A lysine on one of the target's helices sits at the heart of our site, offering a long hydrocarbon stem to pack against and a positive charge at its tip. Nearby lie a patch of nonpolar side chains and a loop bearing a glutamate. The protein is the archaeal UPF0248 protein CBNPKNJC_00002, and our binder is a nanobody. Every structure and binding effect here is inferred by computation, and none has been observed in an experiment.

Here is the target: MKVREILNKVKWDERMDSDQLEVVYLHRGAPDDLKKIYGREIVNIGTSFLSLKAEGAEIPYHRIVKILYEGEVLFERKK

And here is the starting nanobody: EVQLVESGGGLVQAGGSLRLSCVASGISSISPLMAWYRQPPGNERDWVATITSRTIKYADSVKGRFTVSRDNAKNTLYLQMNSLEPEDTATYYCWDAGHAIWGQGTLVTVSS

Co-folded model of the target and the binder:
């Protein structure tokens, strides 16, 4: 779970700024089927999915296509 | 296969210096977020330093003595260690955030 490992290491590290952590995921109906959230919106990094503050939303890790920190790409799915 | 390989460890007298290298292979570039950790014998892995695109942060125990740097063209992260103390004895590991991988470690032994 490469995405889960990245998120756990960055989100919960007190030395990191969670406002600089950005996660882009597939979301049908959004422009280009993509939606972006910031690290401060994450409430849990579970075994199977990422849990957000808003409306109990849960995102499976395979839908995450890009992770940025300080505006620079940490992770991006190819193909 | 993506791998990180640390080197530059060894035996050094207290007050001495060493420079560690962490070379990545199997990737086009190391990630913007990299870190050094160390594990003293018989103890847990401790954070040493983190380098991001905008900041470099150090553990209090190494501030002023250790310097992190990077050469993205060579896919290499460095740790310059000066004024070494016996308490710096540990296996040193690098970590690449974007690839979620650790190196195998390089042993540093500081004798008194």
């Amino acid at each position: 779970m490469k995405v889960r490992e990245i998120l756990n290491k960055v989100k919960w590290d007190e030395r990191m700024d969670s406002d600089q952590l950005e996660v882009v995921y597939l979301h049908r109906g959004a422009p280009d089927d993509l939606k972006k959230i910031y690290g401060r919106e994450i409430v849990n990094i579970g075994t199977s999915f990422l849990s957000l503050k808003a409306e109990g939303a849960e995102i499976p890790y395979h839908r995450i296509v890009k992770i940025l920190y300080e505006g620079e790409v940490l992770f991006e799915r190819k193909k | 296969e993506v791998q990180l390989v640390e080197s530059g460890g060894g035996l050094v007298q207290a007050g001495g210096s060493l420079r560690l290298s962490c070379v990545a292979s199997g990737i086009s570039s190391i990630s913007p977020l990299m870190a050094w950790y160390r594990q003293p014998p018989g103890n847990e892995r401790d954070w040493v330093a983190t380098i991001t695109s905008r900041t470099i942060k150090y553990a209090d125990s190494v501030k002023g003595r250790f310097t992190v740097s990077r050469d993205n063209a060579k896919n290499t992260l460095y740790l310059q260690m000066n004024s070494l103390e016996p308490e710096d004895t540990a296996t040193y590991y690098c970590w690449d955030a974007g690839h979620a991988i650790w190196g195998q470690g390089t042993l540093v032994t500081v004798s008194s």

Numbering runs sequentially along each chain, without an antibody scheme. That lysine is the target's K9, and the binder meets it with W95 from CDR3 and with Y37 and W102 from the framework. In CDR1, P32 and L33 cover the target's M16, Y69, E72, V73 and L74. In CDR2, T52, S53 and R54 hydrogen-bond to the target's E70. Each variant is built on the best sequence so far, which we call the working design.

We begin in CDR1 with P32L, which is predicted to destabilize the complex severely. Proline rests on the target's E72, V73 and L74, whereas the leucine variant cannot be placed reliably. We have no new contacts to explain why, and proline stays.

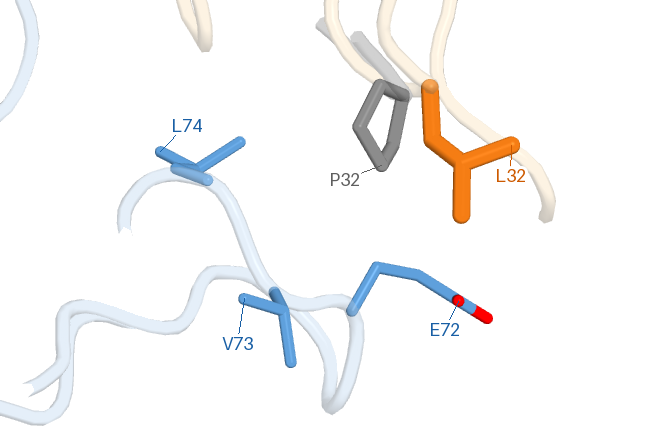
P32L beside target residues E72, V73 and L74, with the old side chain in gray, the new one in orange and the target's residues in blue. In every panel, a dashed line is a polar contact in that particular model; the discussion ignores those that don't recur across predictions.

Over in CDR3, A97Y is predicted to stabilize the complex. Alanine only grazes the target's I6, while tyrosine reaches K9, V10 and M16. The ring appears to cover nonpolar surface that a methyl group leaves unused. This becomes the working design.

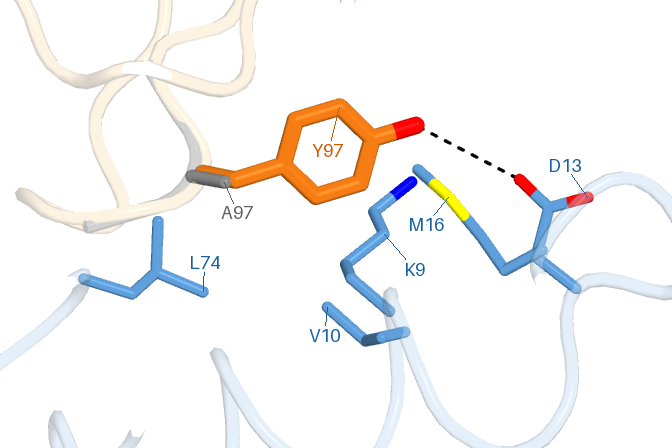
A97Y with target residues K9, V10, D13, M16 and L74.

With W95D, predicted stability stays about the same. Tryptophan's packing on the target's K9 gives way to a salt bridge, but the binder's L33 loses the target's Y69, and its Y97 loses the target's V10. The charge pair may simply offset the lost packing. We keep tryptophan.

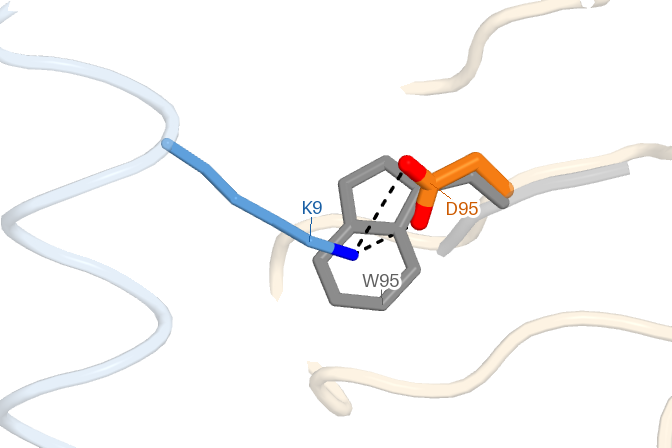
W95D next to the target's K9.

G98Y is predicted to destabilize the complex strongly. This CDR3 glycine lies just within reach of the target's K2, I6 and L74, and tyrosine yields no trustworthy binding arrangement. Perhaps the ring has no room, or the loop needs a backbone shape that glycine adopts easily. We set it aside.

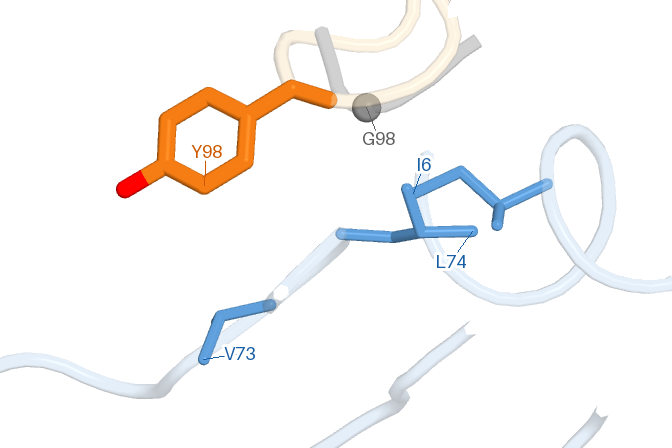
G98Y with target residues I6, V73 and L74.

What about Y97V? The prediction is that it destabilizes the complex. Where tyrosine lies against the target's K9, V10 and M16, valine merely brushes I6, K9 and V10. Being nonpolar seems insufficient without the reach, so tyrosine remains.

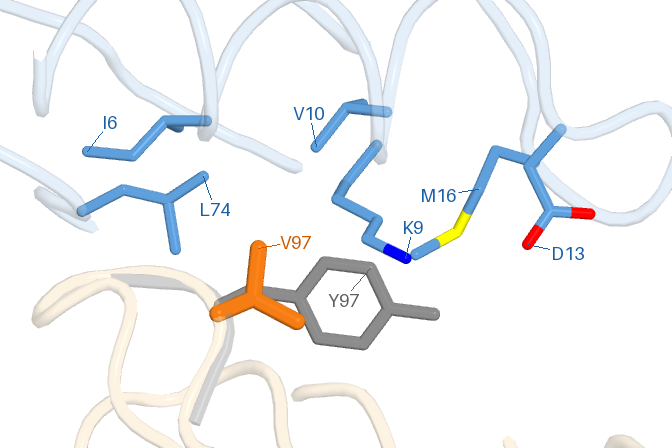
Y97V among target residues I6, K9, V10 and M16.

Back in CDR1, P32F is predicted to stabilize the complex substantially. In the working design, proline contacts only the target's E72, while phenylalanine spans Y69, E72 and L74. Elsewhere, the binder's Y97, A100 and W102 pick up the target's L74, K2 and K9, respectively. Given how leucine fared, the flat aromatic shape probably matters more than greasiness alone. We carry F32 forward alongside Y97.

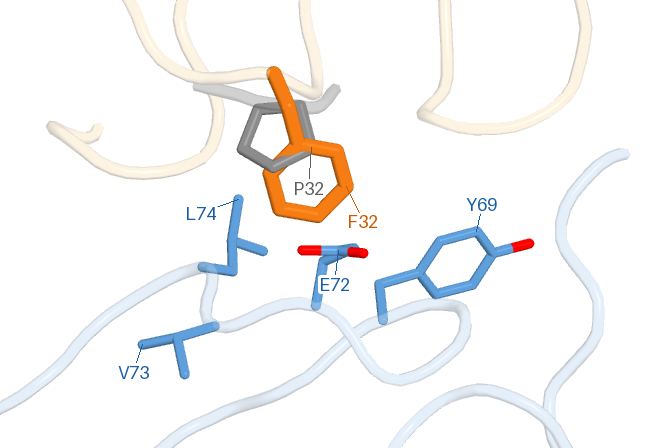
P32F with target residues Y69, E72, V73 and L74.

Moving to CDR2, we find that R54Y is predicted to destabilize the complex. Arginine lies against the target's E70 and hydrogen-bonds to it through the backbone. Tyrosine keeps the packing but bonds to the target's E72 instead. The binder's T52 gains packing on E70, yet its neighbor S53 loses its hydrogen bonds there. That looks like a poor trade, and we retain arginine.

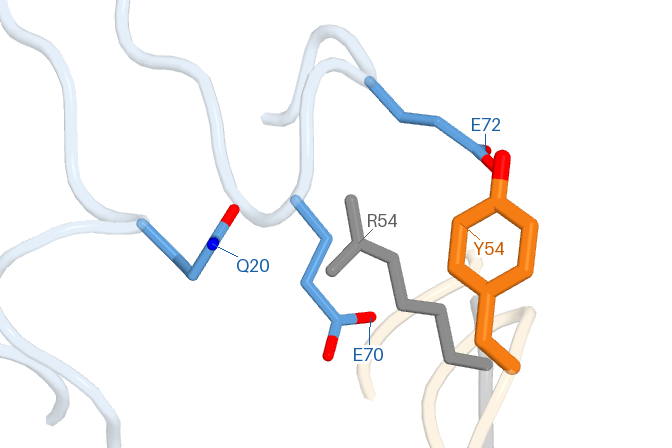
R54Y with target residues Q20, E70 and E72.

In the same loop, T52Y brings a large predicted destabilization. Threonine sits against the target's Y69 and hydrogen-bonds to E70, and the variant has no dependable pose to compare. A much longer side chain plausibly cannot put its hydroxyl in the same place. Threonine stays.

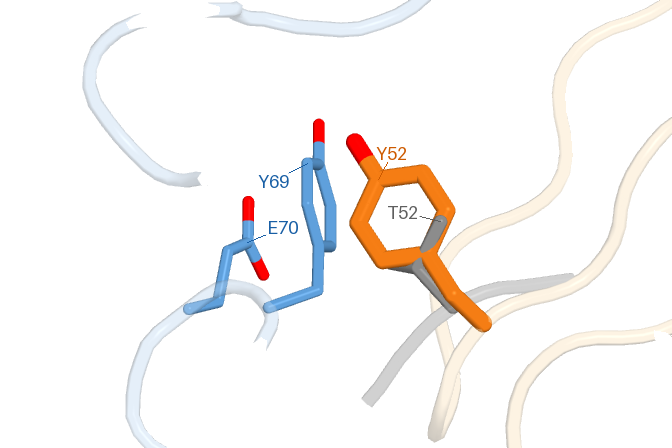
T52Y beside the target's Y69 and E70.

H99N, in CDR3, leaves the predicted stability essentially unchanged. Histidine and asparagine both just skim the target's K2, which suggests that neither contributes much. The working design keeps histidine.

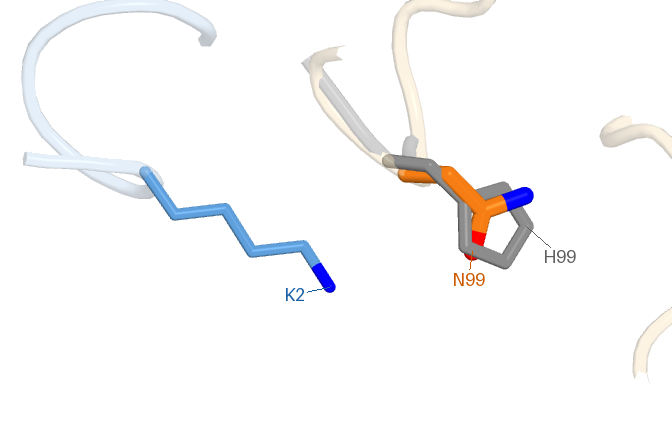
H99N near the target's K2.

Now we add a hydroxyl with F32Y, and this is predicted to destabilize the complex. Phenylalanine packs against the target's Y69, E72 and L74. Tyrosine lies on E72, V73 and L74 and hydrogen-bonds to the backbone of Y69 and E72. Those bonds may not repay the lost packing on Y69 and the cost of taking a hydroxyl out of water. We stay with phenylalanine.

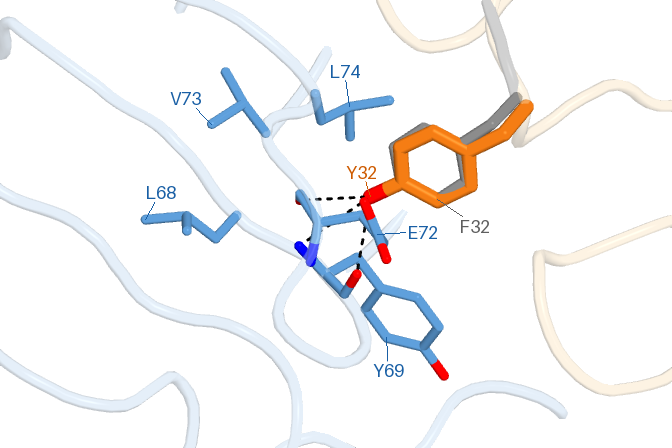
F32Y with target residues L68, Y69, E72, V73 and L74.

The mutation W95L is predicted to stabilize the complex. Leucine leans on the target's K9 just as tryptophan does, so the differences lie around it. The binder's Y97 gains a hydrogen bond to the target's D13 and gives up L74. The binder's A100 moves from the target's K2 to E5 and I6, and the framework's W102 leaves the target's K9. A smaller nonpolar residue may let CDR3 settle differently against the helix. L95 joins F32 and Y97 in the working design.

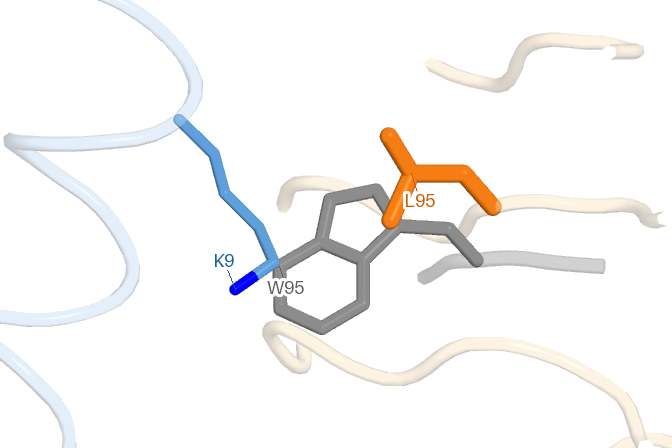
W95L next to the target's K9.

For G98V, the prediction is a sharply destabilized complex. Valine turns glycine's faint contact with the target's L74 into real packing, but the binder's A100 comes away from the target's E5 and I6. Together with the tyrosine result, this suggests that added bulk here disturbs how the loop sits. Glycine is retained.

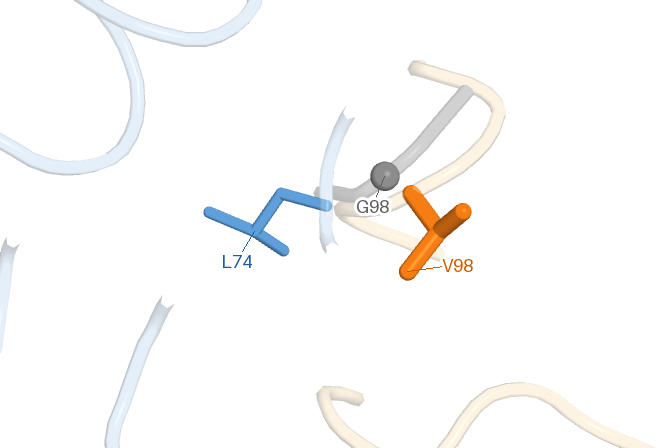
G98V beside the target's L74.

R54Y, now made with L95 in place, is again predicted to destabilize the complex. Tyrosine contacts the target's E70 and E72, exchanging arginine's backbone hydrogen bond to E70 for a bond to E72. The binder's T52 shifts its packing from the target's Y69 to E70, and its A100 gains the target's K9. Once more the binder's S53 loses its bonds to the target's E70, the likely cost in both settings. We do not adopt it.

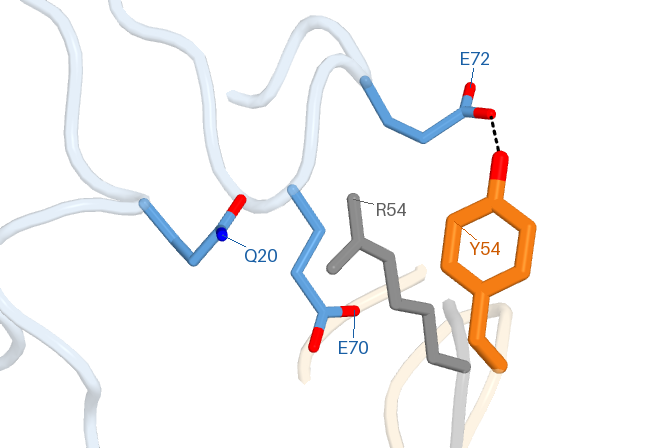
R54Y in the L95 background, with target residues Q20, E70 and E72.

A100Y is predicted to destabilize the complex greatly. Alanine nestles against the target's E5 and I6, while tyrosine meets E5 and K9. The ring may be too big to sit close to the helix, although that exchange of contacts hardly explains so large an effect. Alanine stays.

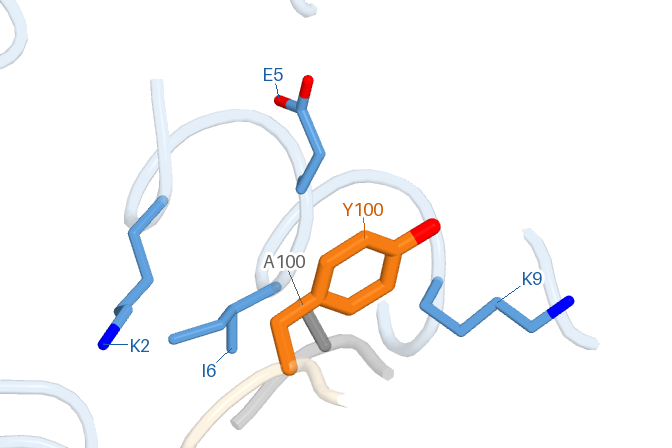
A100Y with target residues K2, E5, I6 and K9.

Next comes Y97D, which is predicted to destabilize the complex severely. Tyrosine covers the target's K9, V10 and M16 and hydrogen-bonds to D13. With aspartate, no convincing binding arrangement emerges. Even with a lysine nearby, a short, charged side chain would probably forfeit the packing and could repel the target's D13. We keep tyrosine.

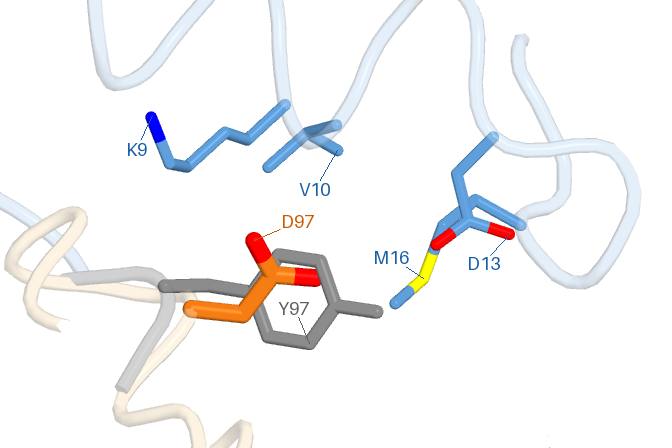
Y97D laid onto the earlier design's pose, with target residues K9, V10, D13 and M16.

R54K is predicted neither to stabilize nor to destabilize the complex appreciably. Lysine reproduces arginine's packing and backbone hydrogen bond at the target's E70, so either long, positive side chain seems to suit this acidic spot. Arginine remains in the working design.

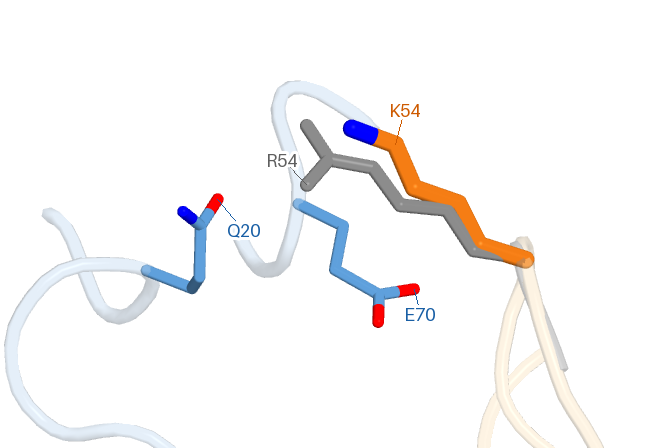
R54K with the target's Q20 and E70.

With F32V, we get a predicted destabilization. Of phenylalanine's partners on the target, Y69, E72 and L74, valine holds only E72. The binder's L33 gains the target's V10, but apparently that cannot replace the ring's coverage. Phenylalanine stays.

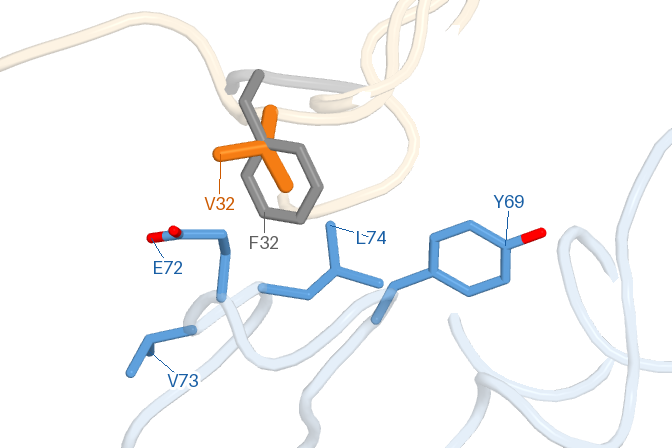
F32V with target residues Y69, E72, V73 and L74.

L95Q is predicted to destabilize the complex. Leucine rests on the target's K9, which glutamine scarcely reaches. The binder's Y97 also loses the target's V10, and its A100 loses the target's E5 and I6. A neutral amide seems to offer neither a nonpolar residue's packing nor aspartate's salt bridge, and we keep leucine.

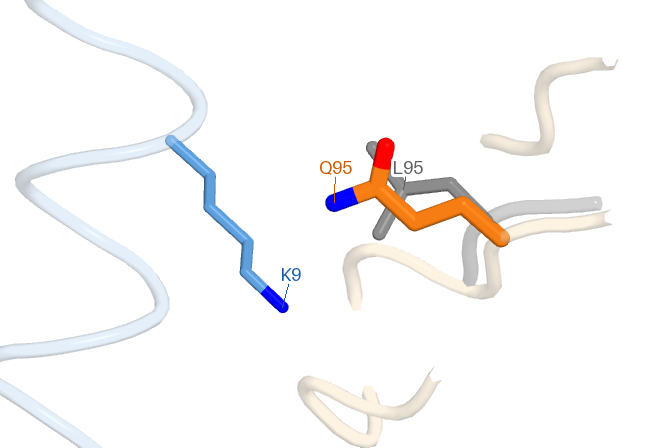
L95Q next to the target's K9.

The best design overall is therefore P32F+W95L+A97Y. It is predicted to form a far more stable complex than the starting nanobody, and its interface is modelled with confidence.

Here is its sequence: EVQLVESGGGLVQAGGSLRLSCVASGISSISFLMAWYRQPPGNERDWVATITSRTIKYADSVKGRFTVSRDNAKNTLYLQMNSLEPEDTATYYCLDYGHAIWGQGTLVTVSS

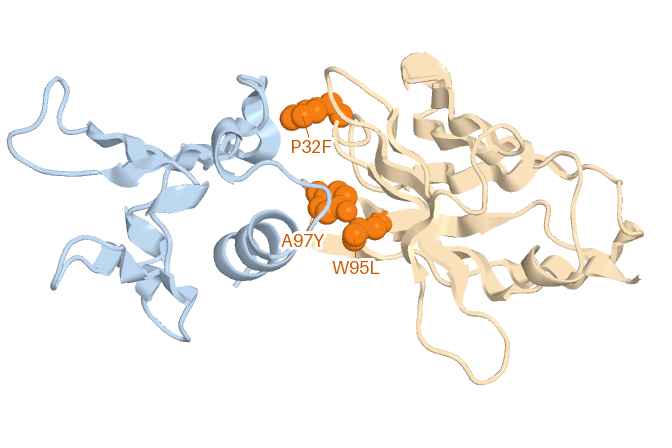
The whole final complex, with the target in pale blue, the binder in pale orange and the side chains of P32F+W95L+A97Y as orange spheres.

So what does this target want from a binder? The predictions favor aromatic rings at binder positions 32 and 97. At 32, phenylalanine lies across the target's Y69, E72 and L74, with the binder's L33 alongside, and it outperforms proline, leucine, valine and even tyrosine. At 97, tyrosine spans the target's K9, V10 and M16 and offers its hydroxyl to D13, where shorter residues, especially aspartate, fare worse. At binder position 95, leucine is the preferred partner for the target's K9, and a salt bridge brings no predicted advantage over tryptophan.

Around the target's E70, the predictions favor preserving the hydrogen bonds from CDR2, with threonine at 52, serine at 53 and arginine or lysine at 54. They also favor keeping the binder small at G98 and A100, while position 99 accepts histidine or asparagine. They argue against tyrosine at 52, 54, 98 or 100, against even valine at 98, and against gaining a hydrogen bond in CDR2 at the expense of those already holding the target's E70.